User: The target is an unannotated Actinomycetota protein, possibly a single domain of it: MLPNPLRDRFGYTANLEFYGHEDLATVLVRAAKQLALAAETQAIELIASRSRGTPRVANRLLRRVRDFALVDGAGVITAEVAKKALELYEVDSLGLDRLDKQILEALIVKFQGKPVGLSTLAVAIGEEPDTIESVVEPYLLREGLIQRTSKGRQATSLAYRHLGASESS
The starting binder is a nanobody: QLQLVESGGGLVQAGGSMRLSCAASGSVIGALFGWHRQAPGKQRELVAAIIGDRTLYDDSVKGRFTISRDNTKNTVYLQMNSLKVEDTAVYYCARVQYGPGLSVYWGQGTQVTVSS

Computed backbone of the complex, before any changes:
């Protein structure tokens, strides 16, 4: 018999309220302010609608929209800018998004194909270790784009081919 | 320091083709690039963007322009087909720079002139 009080404390604390649209929009407004981004209400609403009830996904999408806005040259994230960014960052043919590709680029280019530990990788790409280990890495492992070795994570031949990179000889 | 150098512009007849190059001083793998243009008296506008194998095109150039990259030459291209007089502009490439700060780098531009 599972002790309900202990399960309640650990289970509820370890998870996971899915946020309603309005709450996600509130999260996004705060995040945009912290990033010093000027964003229209309609852009915030669009990003919230794509965030699957999850503040972590919402914050990640906002950063992707930010990156696109920088390349686009926009001073304000309008609904049109956000729509274009989300179109560009749709999952590619292997299901990879921008963060997935940043990790693969770091492994292939920055670290020249050598195995890399989690903390080193997190610092190199500017991301939380927990996000890499719990959200990104399981997908990359499952799709065979990285492998774990005794010395860390290493990109596979499939990852090199997907990014159009030459393997080291 | 990252540098971007555009080349390949020039004079071309309407209906013709031209390929622009954006040579980067560092790796282009996984980077977000954009091609922009600025016609005389107009604001600079994004015409194409690329990250990984994903691309985005302005409606005015869809089906005529193709953005691509060559990771071995650290170069991003813009293939422009079926050129029109209204495509006349200075074309710029831009890239997001990640690292201990977030910034965008622009090239100096290359002139494309389409004659009737």
């Amino acid at each position: 018999m599972l002790p309900n009080p202990l399960r309640d404390r650990f289970g509820y604390t370890a998870n996971l309220e899915f946020y309603g649209h309005e709450d996600l929009a509130t999260v996004l407004v705060r995040a945009a302010k912290q990033l010093a981004l000027a964003a229209e209400t309609q852009a915030i609403e669009l990003i919230a609608s794509r965030s699957r009830g999850t503040p972590r996904v919402a914050n990640r999408l906002l950063r992707r929209v930010r990156d696109f806005a920088l390349v686009d040259g926009a001073g304000v994230i309008t609904a049109e800018v956000a729509k274009k960014a989300l179109e560009l960052y749709e999952v590619d043919s292997l299901g990879l998004d921008r963060l997935d590709k940043q990790i693969l680029e770091a492994l292939i280019v920055k670290f020249q194909g050598k195995p890399v530990g989690l903390s080193t990788l997190a610092v190199a790409i500017g991301e939380e270790p927990d996000t890499i280990e719990s959200v990104v890495e399981p997908y990359l492992l499952r799709e065979g784009l990285i492998q774990r070795t005794s010395k860390g994570r290493q990109a596979t031949s499939l990852a090199y081919r997907h990014l159009g990179a030459s393997e080291s000889s | 320091q990252l540098q971007l150098v555009e080349s390949g512009g020039g004079l071309v007849q309407a209906g013709g083709s031209m390929r622009l190059s954006c040579a980067a001083s560092g790796s282009v793998i996984g980077a977000l690039f954009g091609w922009h243009r600025q016609a005389p008296g107009k604001q600079r506008e994004l015409v194409a963007a690329i990250i990984g194998d994903r691309t985005l095109y302005d409606d005015s150039v869809k089906g005529r322009f193709t953005i691509s990259r060559d990771n071995t030459k650290n170069t991003v291209y813009l293939q422009m087909n079926s050129l029109k007089v209204e495509d006349t502009a200075v074309y710029y490439c831009a890239r997001v720079q990640y690292g201990p700060g977030l910034s965008v780098y622009w090239g100096q531009g290359t002139q494309v002139t389409v004659s009737s």
Where do they meet?

Reply: On a mostly helical site. With each chain numbered sequentially, binder L32, H36, L46, V96, Y98 and L102 cover the target's R66 to D72 stretch, while binder I51, R54 and L56 gather around target L88. All structures and shifts in binding here are computed, and none has been checked by experiment.

User: What does I51V/Y98V do? Binder I51 rests against target L88 and Y89, and binder Y98 hydrogen-bonds to target D67.

Reply: Predicted binding is about level with the reference, meaning the best design so far, so neither change is kept. V51 retains both contacts, V98 only grazes D67, and binder V96 gains target L70.

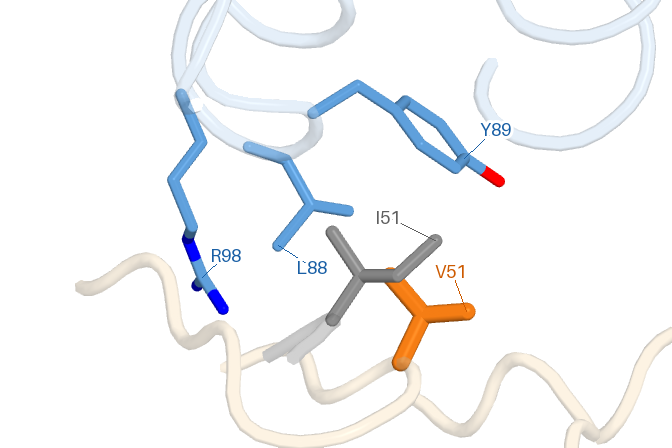
I51V beside target L88, Y89 and R98, with the old side chain gray, the new orange and the target blue. Throughout, dashed lines are the polar contacts of just the one model drawn; only those that persist from model to model count as bonds in the text.

User: And I29Y/L32V in CDR1? I29 has no stable contact, while L32 lies on target D67 and V71.

Reply: The calculation strongly disfavors this mutant and cannot place it reliably. Valine may be too short to fill leucine's place, though I29Y could also be responsible.

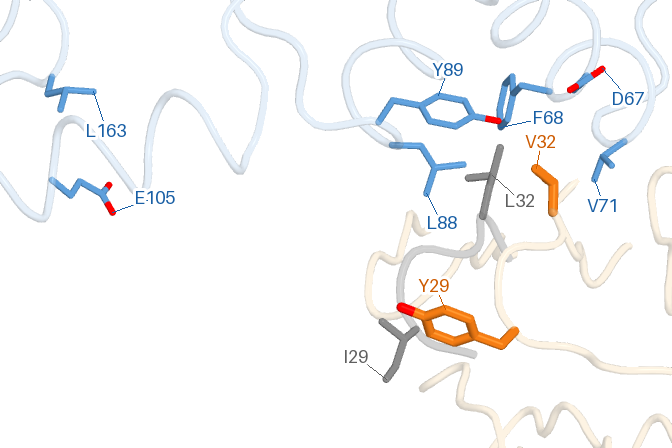
L32V and I29Y, with target residues including D67, F68 and V71.

User: What about F33M/D53S? Binder F33 brushes target V71, and D53 has no regular partner.

Reply: It is expected to hurt. Neither new residue holds a contact, and losing so light a touch hardly explains the result.

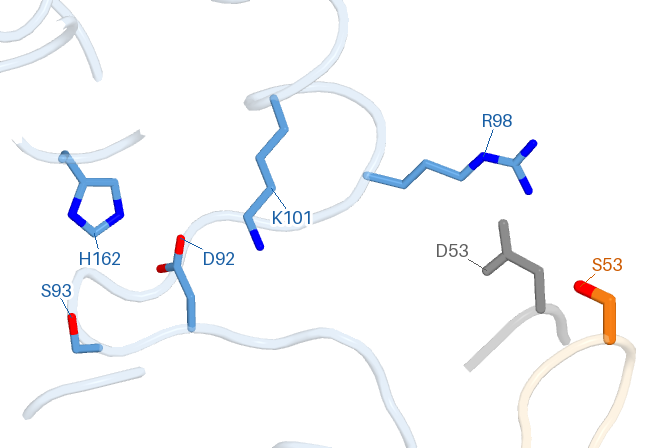
D53S, with target residues including D92, R98 and K101.

User: How does Y98R fare, replacing the CDR3 tyrosine bonded to target D67?

Reply: It is predicted to boost binding and becomes the reference. The arginine forms a salt bridge with D67, which probably outweighs having like charges close together: binder R98 near target R66, and binder R54 near target R64.

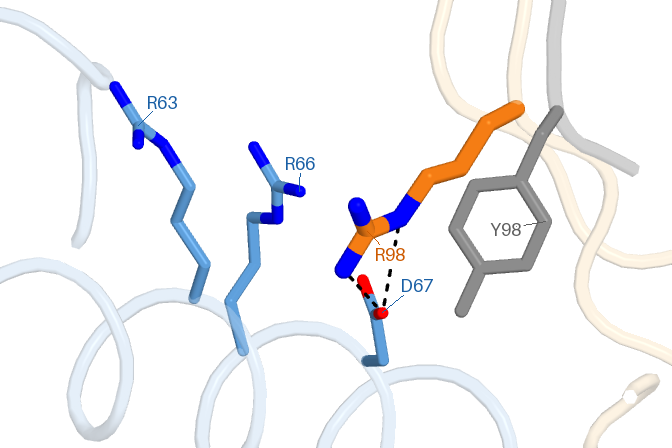
Y98R near target R63, R66 and D67, with the old binder overlaid on the new pose.

User: And A49L/L56K in CDR2? A49 skims target F68 and L88, while L56 sits against both, plus K84 and E87.

Reply: This is expected to hurt badly, and no dependable pose emerges. Leucine may crowd position 49, or lysine may bring an unwelcome charge to a largely nonpolar patch.

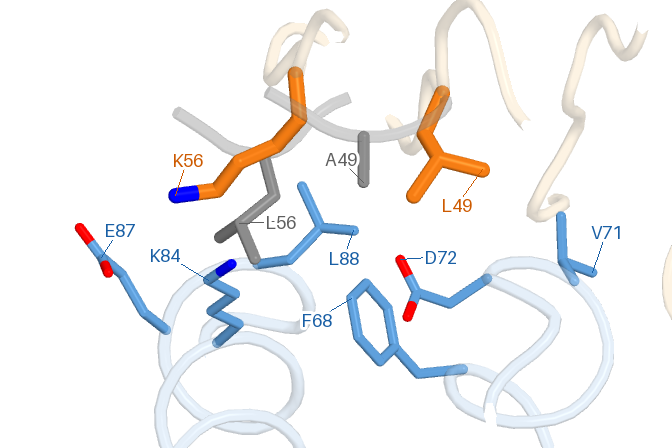
A49L and L56K, with target residues including F68, K84 and L88.

User: What of D53Q? In the current reference, binder D53 forms a salt bridge with target R98, near target E90.

Reply: It is predicted to diminish binding sharply. Neutral glutamine finds no lasting partner, suggesting that the bridge is worth more than any relief from repulsion by E90.

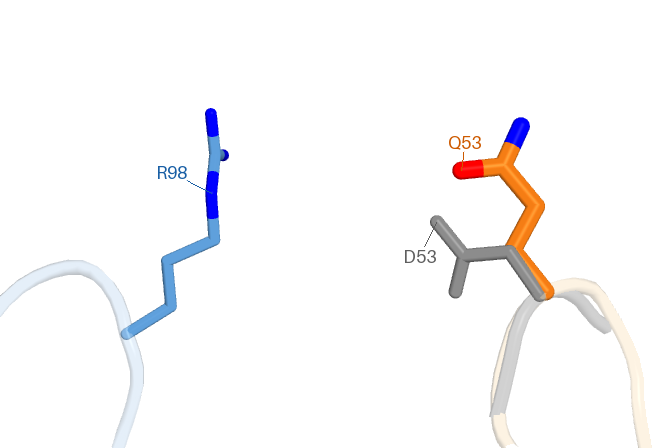
D53Q beside target R98.

User: How about L32Y/R54T? Binder L32 touches target D67 and V71. Binder R54 lies along target L88, Y89 and E90, bonding to the Y89 backbone and pairing with E90's charge.

Reply: The calculation heavily disfavors it, leaving the pose uncertain. Tyrosine could be too bulky, or threonine too short and uncharged to replace arginine.

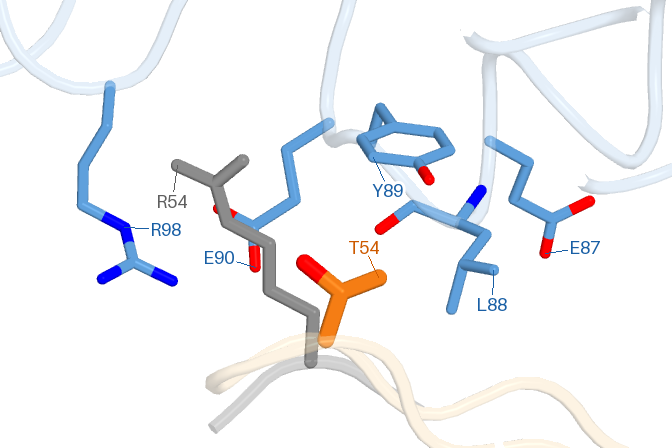
R54T overlaid on the earlier pose, near target residues including L88, Y89 and E90.

User: And I51V/D53E, changing the binder's contacts with target L88, Y89 and R98?

Reply: Expect it to hurt considerably. V51 keeps its neighbors, but E53 scarcely reaches target R98. Since I51V appeared tolerated earlier, the likelier cause is that glutamate, despite its charge, has unsuitable geometry for the bridge.

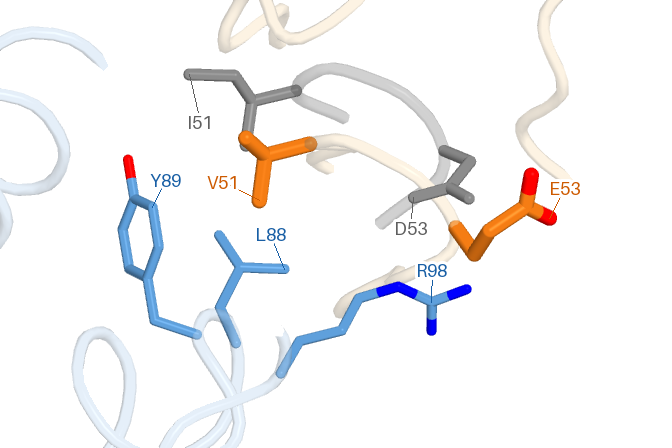
I51V and D53E with target L88, Y89 and R98.

User: What does V96Y/R98D do? Binder V96 touches target D67, L70 and V71, and binder R98 pairs with D67.

Reply: It is predicted to diminish binding greatly, with no trustworthy pose. Aspartate would plausibly repel D67, and tyrosine may not fit.

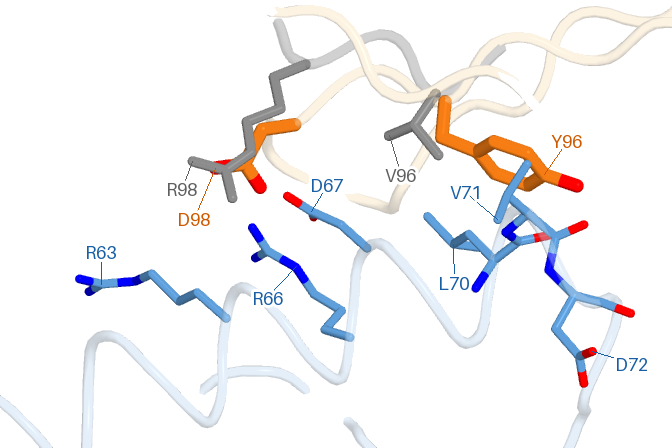
V96Y and R98D overlaid on the earlier pose, near target residues including D67, L70 and V71.

User: And R54W alone, replacing the arginine along target L88, Y89 and E90?

Reply: This is strongly disfavored by the calculation. Tryptophan leans on target Y89 and R98, but the E90 salt bridge disappears, as does binder D53's bridge to target R98. Aromatic packing apparently cannot replace those charge pairs.

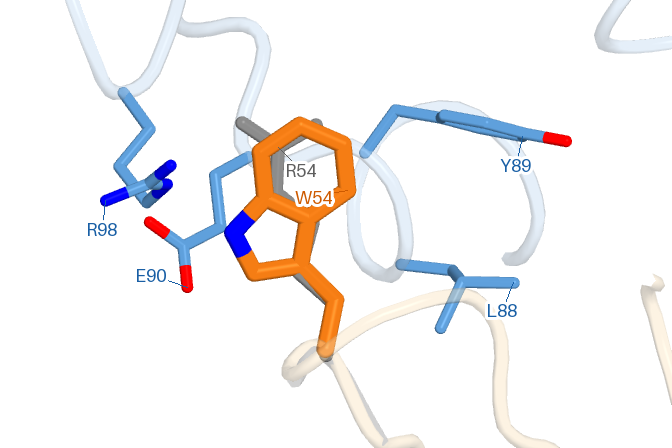
R54W with target L88, Y89, E90 and R98.

User: What about V96L/G99E in CDR3? V96 meets target D67, L70 and V71, while G99 has no consistent contact.

Reply: The calculation favors it, and both changes enter the reference. L96 touches D67 and L70, and E99 has no steady partner. Leucine may fit better, or the added negative charge may help indirectly, but the contacts don't settle it.

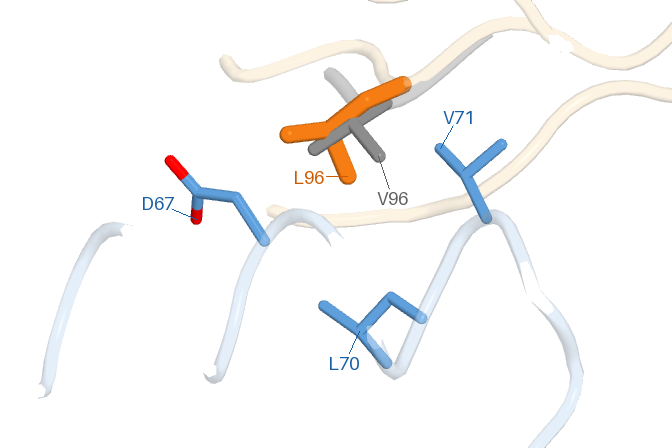
V96L with target D67, L70 and V71.

User: And V28I, at a CDR1 position that doesn't engage the target?

Reply: It is expected to make little difference, so the reference stands. Isoleucine likewise stays off the interface.

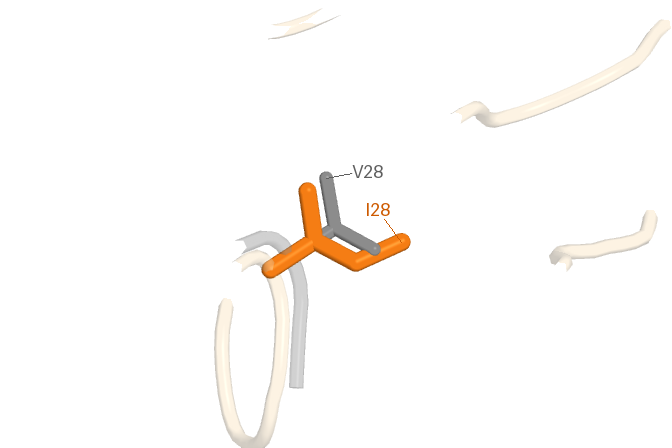
V28I, with no target residue near enough to draw.

User: How does L32S/L56I fare? Binder L32 covers target D67 and V71, and L56 covers target F68, K84, E87 and L88.

Reply: It is predicted to diminish binding severely, and its placement is unresolved. Serine gives up nonpolar surface and isoleucine branches nearer the backbone, so either could spoil the packing.

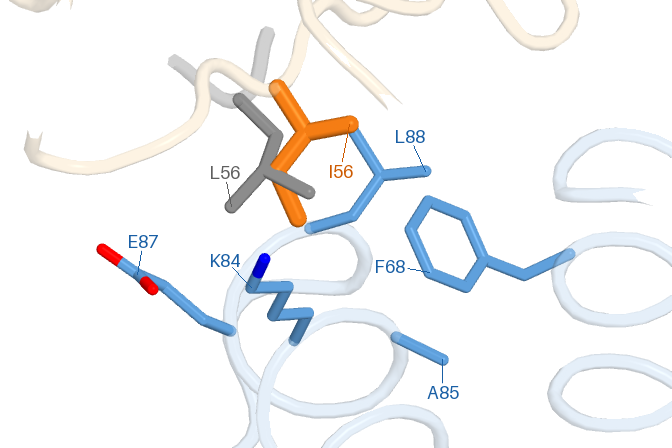
L56I, with target residues including F68, K84, E87 and L88.

User: And G34I/L96I? Binder G34 just reaches target V71, and L96 rests on target D67 and L70.

Reply: This mutant is expected to hurt substantially. Both isoleucines contact V71, and I96 keeps D67 but loses L70. Crowding around V71 is a possible cause.

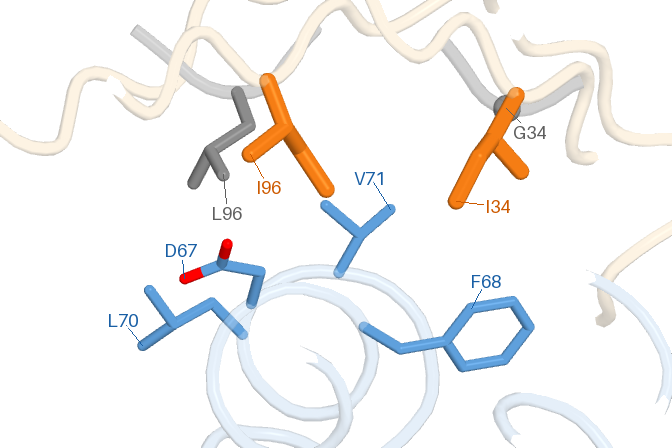
G34I and L96I with target D67, F68, L70 and V71.

User: What of L96R/R98A? Binder L96 touches target D67 and L70, and binder R98 bridges to D67.

Reply: The calculation disfavors it. R96 takes over the bridge and contacts target L70 and V71, close to target R66, while A98 hardly meets D67. Binder L32 gains target F68. Leucine for packing and a separate arginine for charge seem to suit this helix better.

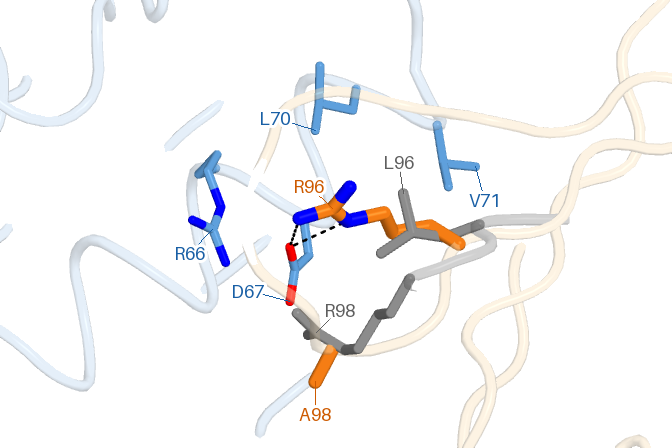
L96R and R98A with target R66, D67, L70 and V71.

User: And G52D/Q97N, in CDR2 and CDR3? Neither original residue has a stable target contact.

Reply: The pair is predicted to boost binding and becomes the reference. Neither new residue engages the target steadily, so the contacts leave the gain unexplained.

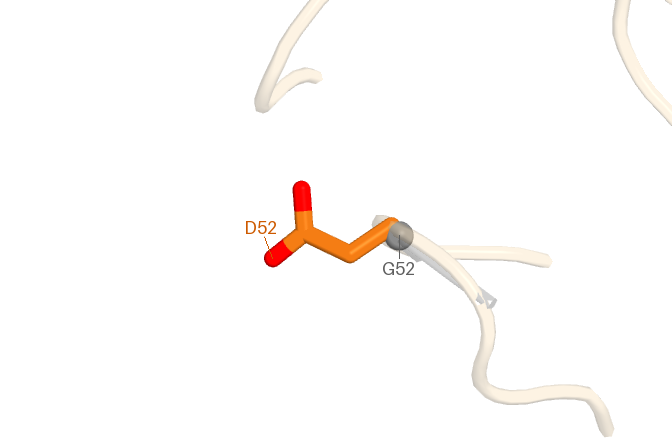
G52D, with no target residue near enough to draw.

User: Which design is best overall?

Reply: G52D/V96L/Q97N/Y98R/G99E, which the calculation strongly favors over the start: QLQLVESGGGLVQAGGSMRLSCAASGSVIGALFGWHRQAPGKQRELVAAIIDDRTLYDDSVKGRFTISRDNTKNTVYLQMNSLKVEDTAVYYCARLNREPGLSVYWGQGTQVTVSS

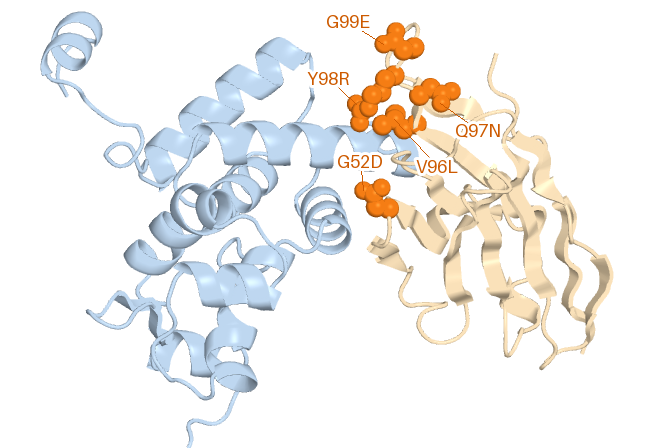
The final complex, with the target pale blue, the binder pale orange and changed side chains as orange spheres.

User: What does this target want from a binder?

Reply: The predictions favor nonpolar packing flanked by well-placed charges. Binder leucines 32, 46, 96 and 102 cover the target helix bearing D67, F68, L70 and V71, and binder H36 hydrogen-bonds to V71's backbone. Binder I51 and L56 cover target L88, with valine apparently tolerated at 51.

For charges, they favor arginine at binder 98 facing target D67, aspartate at 53 facing target R98, and arginine at 54 alongside target Y89 and E90.

They disfavor glutamine at 53, probably glutamate too, and tryptophan at 54. Replacing binder L32 or L56, enlarging G34 or A49, and putting an acid at 98 also look risky, although that evidence comes only from paired changes.